Client: The target is an ABM domain-containing protein: MSRFAPHLAPPYHAVIFTSLRRDGAPEDGYDAMAEEMAQRAARQPGYLGHESSRDADGFGITVSYWRDAEAVSGWKQEARHLLAQRLGRDRWYHHYVLRVACVERAYDGPEGR

The starting binder is a nanobody: QVQLVESGGGMVQPGGSLRLSCAASGFTSNIPLMSWVRRAPGKGPEWVSTINLNRDAISYADSVKGRFTISRDNAKNTLYLQMNSLKPEDTALYYCATKTINSYGSYYHWGQGTQVTVSS

Predicted starting complex, target first:
Amino acid sequence: MSRFAPHLAPPYHAVIFTSLRRDGAPEDGYDAMAEEMAQRAARQPGYLGHESSRDADGFGITVSYWRDAEAVSGWKQEARHLLAQRLGRDRWYHHYVLRVACVERAYDGPEGR
Amino acid sequence: QVQLVESGGGMVQPGGSLRLSCAASGFTSNIPLMSWVRRAPGKGPEWVSTINLNRDAISYADSVKGRFTISRDNAKNTLYLQMNSLKPEDTALYYCATKTINSYGSYYHWGQGTQVTVSS
Repeated sequence: MSRFAPHLAPPYHAVIFTSLRRDGAPEDGYDAMAEEMAQRAARQPGYLGHESSRDADGFGITVSYWRDAEAVSGWKQEARHLLAQRLGRDRWYHHYVLRVACVERAYDGPEGR
Repeated sequence: QVQLVESGGGMVQPGGSLRLSCAASGFTSNIPLMSWVRRAPGKGPEWVSTINLNRDAISYADSVKGRFTISRDNAKNTLYLQMNSLKPEDTALYYCATKTINSYGSYYHWGQGTQVTVSS
């Protein structure tokens, strides 16, 4: 099985969420919130996949892929609503950066597989 | 248990058409993303097309645009690929691929494939 988003023909949009997680108890609700966010994203119009990883120090990157800017905007509204229900992002993170990008080119590797 | 079963392959002359199907079973909810991937003899896997749950985001490889149409029936959890104007270079084993979502990451499932052979 692959952790990769499916291959997609550009152009499309990427939302890149880079964060440093606060230390928390195993049952502090973060995993439940992250699961709900992933499931909600997957049901949004224009959703095209995502990839996520977080290291043991709590540094993490999640990239979600979207058909266009309107899909990104719709997802941002849904994500704000969910986070309001689960307390703000200040509870979960020391710091985060969100970037929105247009993917102009993409290709797979390594060649010859 | 999760299963993906492709069907509809066969032999066809250049310019012909085929319709592939992929029946998905054992999933507990609708599948967010479904894709077709093909493997030609002696080559690695080549992505063909992807469709999302809402069917409002669809993507095709350049090599098949205008000839192939992806669709899905969410009530049956079935994926389709209508292939028109087939060329010898479309000869490949065609796989259905799906992705499920959980809090620990995304997972991909693959079928065993259905053979498409385009020759004179």

Where do they meet?

Consultant: The binder's CDR2 lies against the target's Arg43 to Leu48 stretch and Arg67. CDR3 reaches the target's N-terminal loop, the helix carrying its Glu35 and Gln39, and its strand residue His50. CDR1 and framework Trp47 add packing. Every structure and binding outcome here is a model's prediction, with no experimental measurement behind it.

Numbering runs sequentially along each chain, without an antibody scheme, and residues are the binder's unless assigned to the target. Each variant is made from and compared with the baseline, the best design so far.

Client: What does D56Q+S103K do?

Consultant: It underperforms badly in silico. In the baseline, Asp56 forms a salt bridge with target Arg67, and Ser103's backbone hydrogen-bonds to target Glu35. The variant has no reliable pose, and the two edits' effects cannot be separated here.

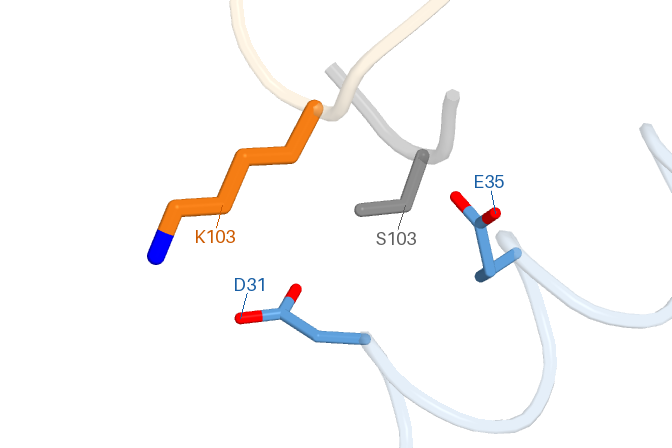
S103K beside target Asp31 and Glu35, with the old side chain gray, the new one orange and target residues blue. Only one of the repeated predictions is pictured each time, with dashes for its possible hydrogen bonds; the discussion ignores those that don't recur across predictions.

Client: And D56S alone?

Consultant: By the model, it is far less likely to bind. Besides pairing with target Arg67, Asp56 rests against target Pro45 and hydrogen-bonds to the backbone of target Gly46. Serine is shorter and uncharged, so it probably cannot sustain that network, though its placement is uncertain.

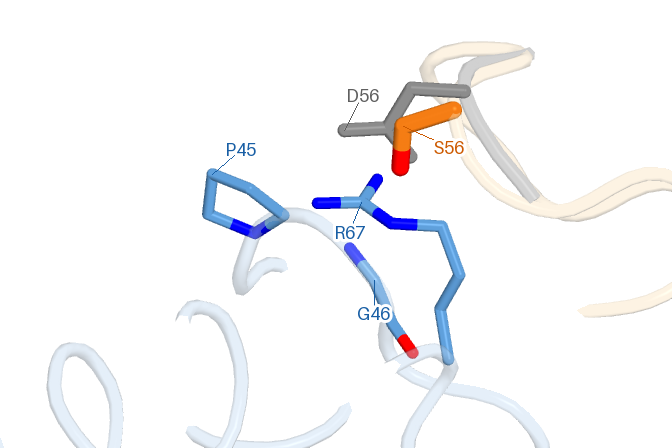
D56S with target Pro45, Gly46 and Arg67.

Client: How about S35T+S103G?

Consultant: It performs about the same in silico, so the baseline stays. Either residue at 35 only grazes target Pro6. Gly103 gives up most of serine's contact with target Glu35, suggesting that contact is dispensable in this setting.

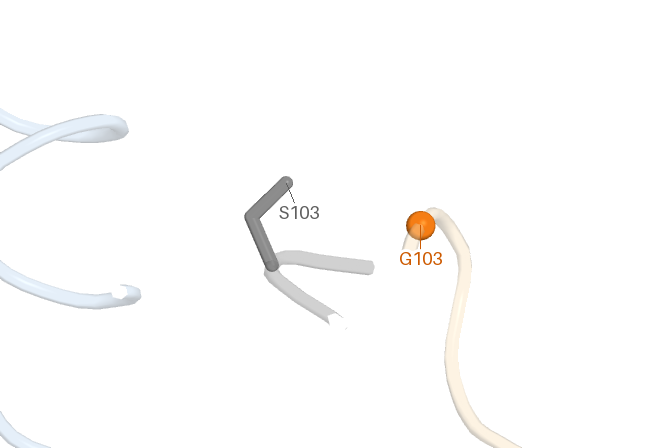
The binder's S103G edit.

Client: What happens with A57Y+N102T?

Consultant: Binding becomes far less likely, by the model. Ala57 nestles against target Gly46, Leu48 and Arg67, while Asn102 only skims the target helix. A bulky ring at 57 might disturb the fit, but no dependable pose emerges and neither edit is isolated.

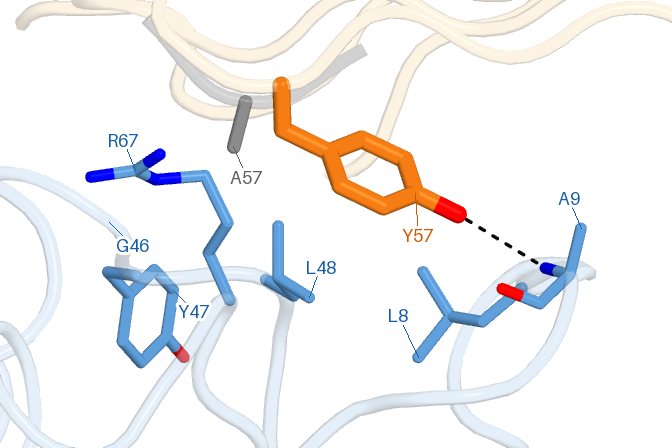
A57Y near target Gly46, Leu48 and Arg67.

Client: And N102S+Y108N?

Consultant: This pair outperforms in silico and becomes the baseline. Ser102 makes a backbone hydrogen bond to target His50 that asparagine lacks. Asn108 gives up tyrosine's packing against target Ser2 and Pro6, merely brushing target Met1. The smaller residue at 102 may let the loop settle against the strand, but the credit belongs to the pair.

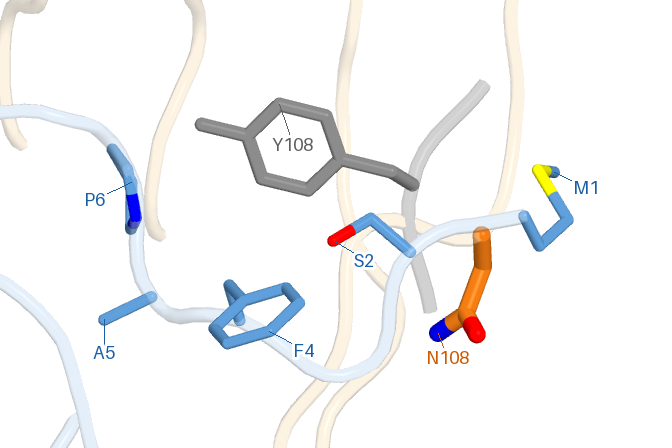
Y108N near target Met1, Ser2 and Pro6.

Client: What about L53W+S59L?

Consultant: It underperforms by a wide margin in silico. Leu53 lies against target Arg43, while Ser59 touches target Leu8 and hydrogen-bonds to the backbone of target Ala9. Both edits add bulk, and leucine lacks serine's hydroxyl. Either could matter, and there is no trustworthy pose to tell which.

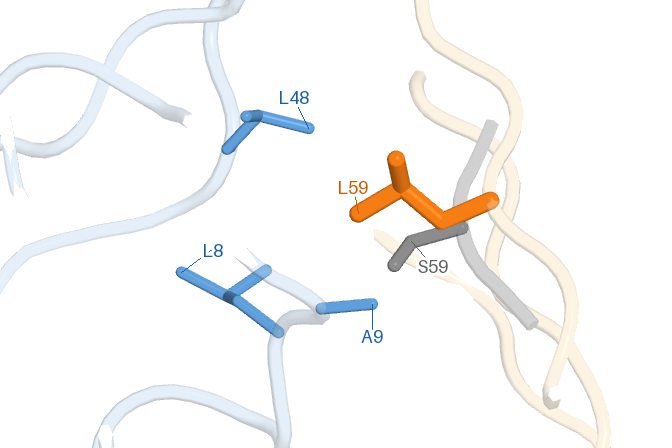
S59L with target Leu8, Ala9 and Leu48.

Client: How does D56T fare?

Consultant: The model makes it far less likely to bind and cannot place it with confidence. Threonine can hydrogen-bond, but it has no negative charge for target Arg67. As with serine, a hydroxyl seems a poor substitute for the carboxylate.

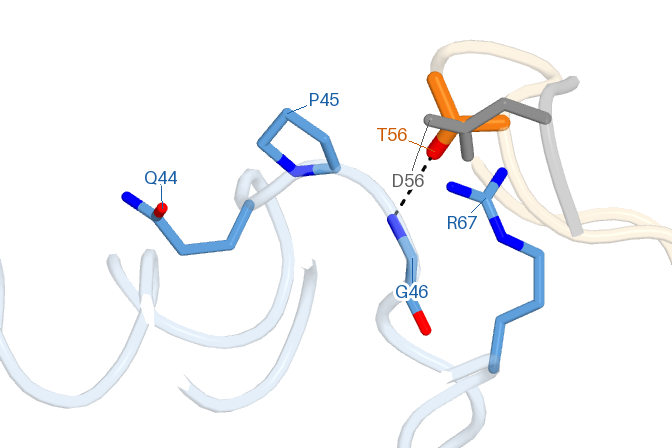
D56T beside target Pro45, Gly46 and Arg67.

Client: And A57Y+S59M?

Consultant: In silico it underperforms heavily, with no settled pose. Two small residues, facing target Leu48 and Leu8 respectively, become large, and methionine cannot reproduce serine's hydrogen bond to target Ala9. Crowding is plausible, but neither edit can be singled out.

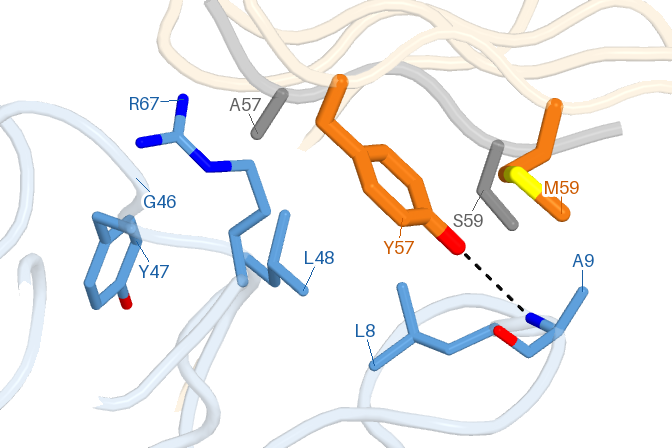
A57Y+S59M near target Leu8, Ala9, Leu48 and Arg67.

Client: What comes of D56Y+Y107I?

Consultant: It is much less likely to bind, by the model, and its pose is unresolved. Tyr107 has only glancing contact with target Met1 and Ser2, whereas Asp56 holds the salt bridge. The single edits at 56 make that position the likelier cause.

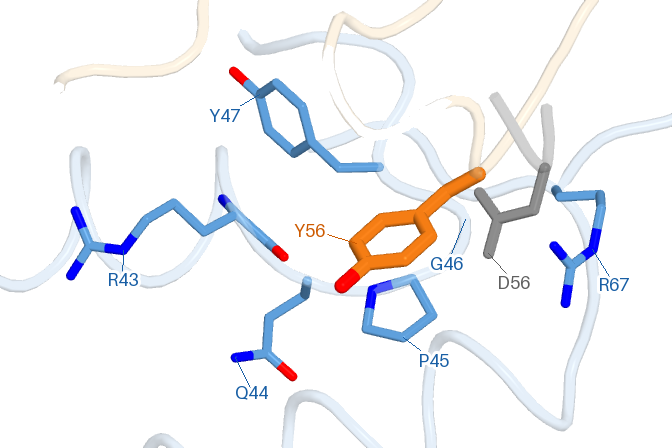
D56Y near target Pro45, Gly46 and Arg67.

Client: What about S59I by itself?

Consultant: It underperforms in silico. Isoleucine packs against target Leu48 in place of serine's contact with target Leu8 and hydrogen bond to target Ala9. Although Ser106 gains a bond to the backbone of target His50, the new contacts apparently do not repay the loss.

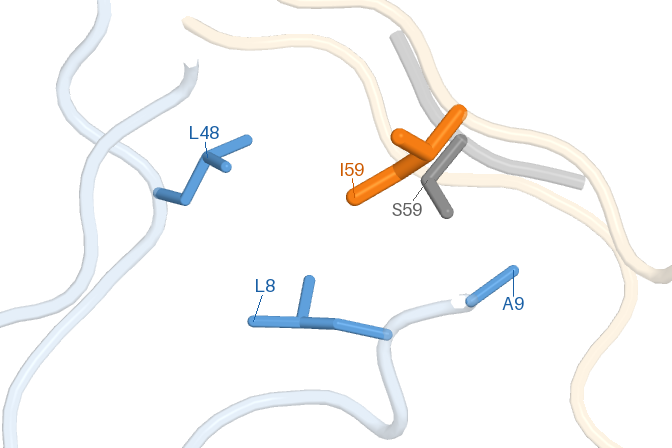
S59I with target Leu8, Ala9 and Leu48.

Client: And K99M?

Consultant: This variant is more likely to bind, by the model, and is carried forward. Lys99 hydrogen-bonds to the target backbone in the starting design, but in the current baseline it only grazes target Ala5 and Pro6. Methionine packs against both. A flexible, uncharged chain probably suits these nonpolar residues and avoids the cost of partly burying a charge.

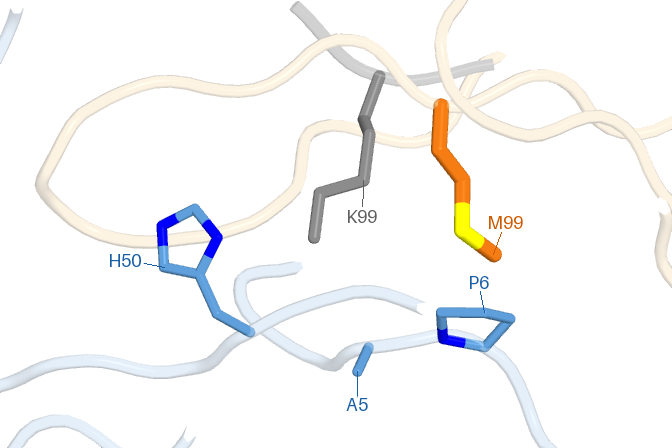
K99M beside target Ala5, Pro6 and His50.

Client: What does L33I do?

Consultant: It comes out about level in silico and is not kept. Both isomers pack against target Pro6, Tyr47 and Leu48, so this hydrophobic patch seems to accept either shape. Leu53 gains contact with target Arg43, without evident benefit.

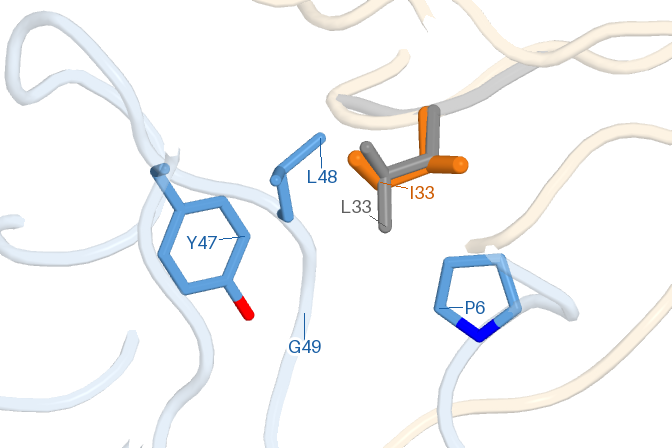
L33I with target Pro6, Tyr47 and Leu48.

Client: How does A57Y do alone?

Consultant: It underperforms the baseline in silico. Tyrosine reaches target Leu8 and bonds to the backbone of target Ala9, but loses alanine's contact with target Gly46. Meanwhile Trp47 loses its hydrogen bond to target His7 and its packing against target Leu8. The ring appears to gain contacts at its neighbor's expense.

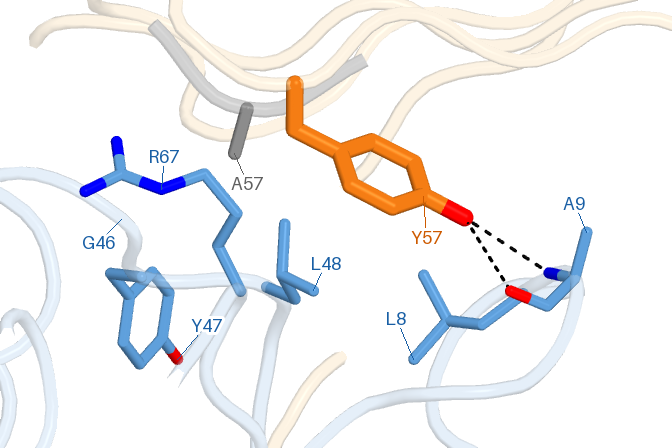
A57Y near target Leu8, Ala9, Gly46 and Leu48.

Client: And D56Q alone?

Consultant: By the model, binding is far less likely. Gln56 holds no stable contact with the target, the binder shifts, and Pro32 and Leu33 lose packing. Glutamine is polar but longer and neutral, which suggests that aspartate's charge and reach help position the whole nanobody.

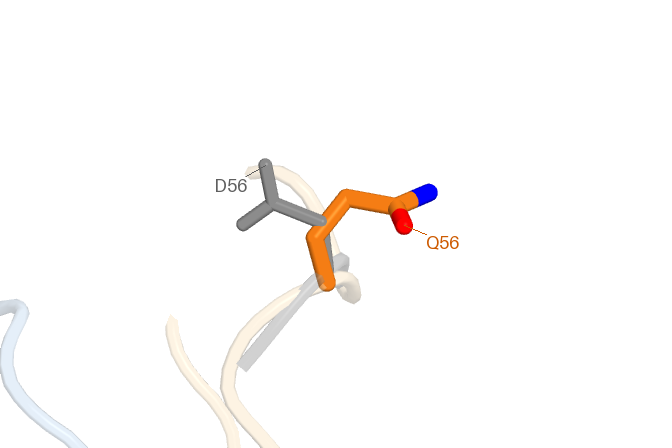
The binder's D56Q edit.

Client: What about M99L+S102T?

Consultant: The pair underperforms in silico. Leu99 keeps contact with target Pro6 but loses target Ala5, while Thr102 preserves the backbone bond to target His50. Branched leucine may fit less well than methionine, but other contacts are gained, so the contacts do not fully explain the result.

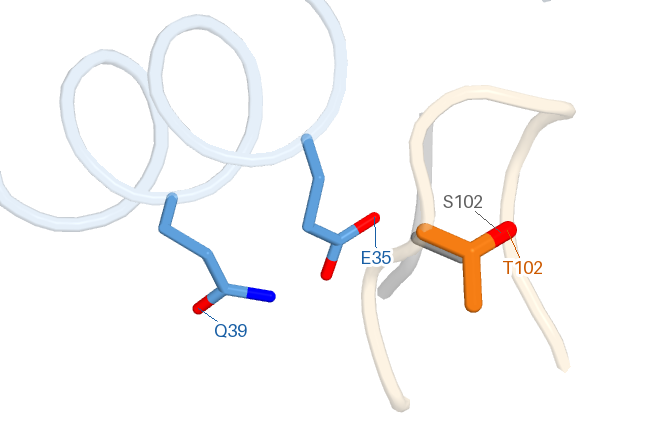
S102T beside target Glu35 and Gln39.

Client: And P32F+Y104Q?

Consultant: It is about as likely to bind as the baseline, by the model, and neither edit is kept. Phe32 extends proline's contact with target Ala42 to target Gln39 and Arg43, while position 104 touches only lightly either way. The extra packing brings no net gain in this pair.

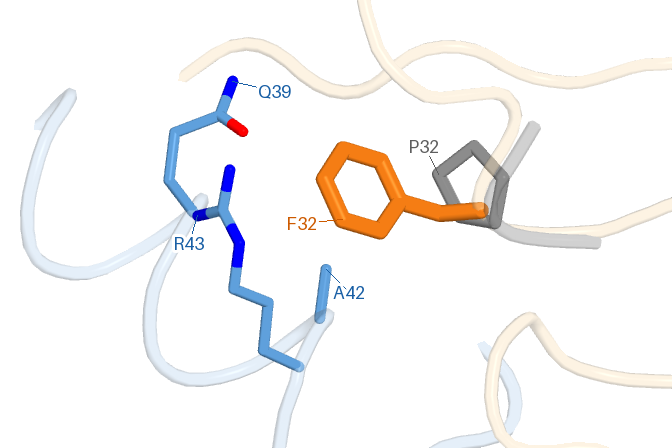
P32F with target Gln39, Ala42 and Arg43.

Client: How does G105Y+N108Y fare?

Consultant: It outperforms in silico and becomes the baseline. Where glycine scarcely reaches the target, Tyr105 packs against target Met1 and Arg3. The restored Tyr108 keeps asparagine's contact with target Ser2 and hydrogen-bonds to the backbone of target Phe4 and Ala5. Tyr104 also gains packing against target Ser53 and Arg54, though Thr50 loses target Pro6. Tyrosine offers a broad ring and a hydroxyl, which plausibly suit the target's N-terminal loop, but each edit's share is unknown.

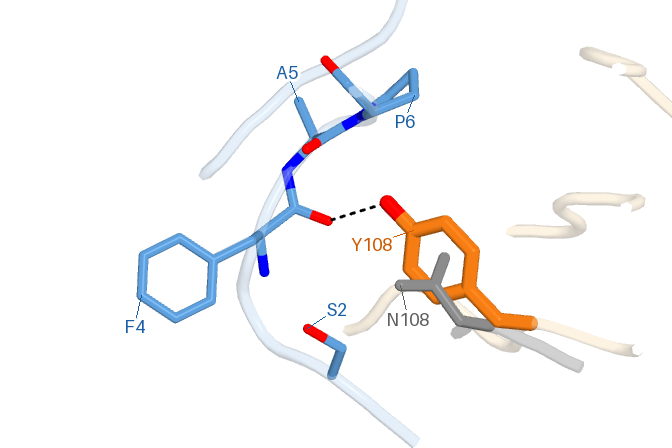
N108Y with target Ser2, Phe4, Ala5 and Pro6.

Client: What does A57Y do on this baseline?

Consultant: Here it underperforms severely in silico. Tyrosine again reaches target Leu8 and Ala9, but Trp47 loses its packing against both, and Asp56 loses contact with target Pro45. Alanine probably works by leaving those neighbors room.

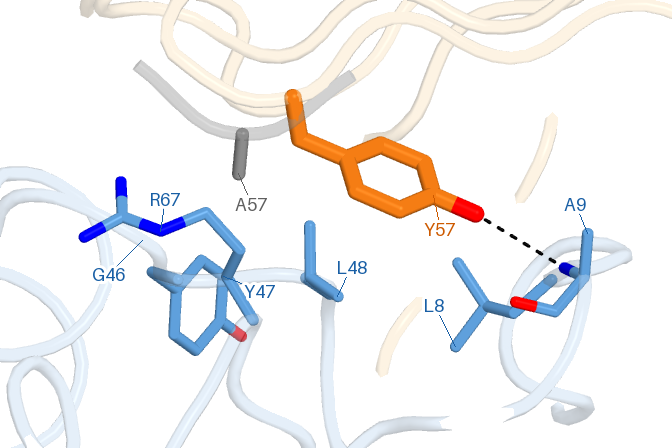
A57Y beside target Leu8, Ala9, Leu48 and Arg67.

Client: And S106P+Y108V?

Consultant: The model finds it far less likely to bind. Ser106 pairs backbone to backbone with target Ser2 and also bonds to the backbone of target Phe4, whereas proline simply rests against target Arg3. Val108 still touches target Ser2 but loses tyrosine's hydrogen bonds. Proline has no backbone NH and neither replacement has a hydroxyl, so lost hydrogen bonding is a likely cause.

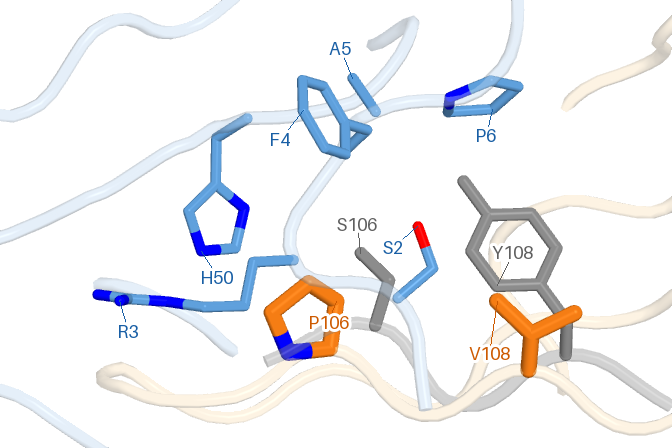
S106P+Y108V near target Ser2, Arg3, Phe4 and Ala5.

Client: Which design is best overall?

Consultant: The one carrying K99M+N102S+G105Y, with position 108 back at tyrosine. It far outperforms the start in silico, and its interface is predicted with confidence. Its sequence is: QVQLVESGGGMVQPGGSLRLSCAASGFTSNIPLMSWVRRAPGKGPEWVSTINLNRDAISYADSVKGRFTISRDNAKNTLYLQMNSLKPEDTALYYCATMTISSYYSYYHWGQGTQVTVSS

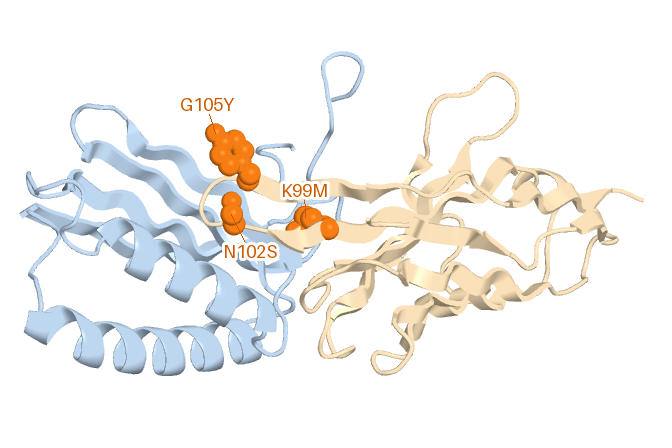
The final complex, with the target pale blue, the binder pale orange and side chains that differ from the start as orange spheres.

Client: So what does this target want from a binder?

Consultant: In CDR2, the predictions favor aspartate at 56 facing target Arg67 and Gly46, a small alanine at 57, and serine at 59 to bond with the backbone of target Ala9. Nearby, Trp47 covers target His7 to Ala9, and leucine or isoleucine at 33 meets the hydrophobic patch.

In CDR3, they favor methionine at 99 against target Pro6. The best design also sets Ile101 against the target helix, the Ser102 backbone against target His50, and Tyr105, Ser106 and Tyr108 along the target's N-terminal loop, supplying rings and hydrogen bonds. Support for 102, 105, 106 and 108 comes from paired edits, and for Trp47 and Ile101 from modelled contacts alone.

The predictions argue against neutral replacements at 56, a bulky ring at 57, hydrophobic residues at 59, and removing the hydrogen-bonding groups at 106 and 108 together.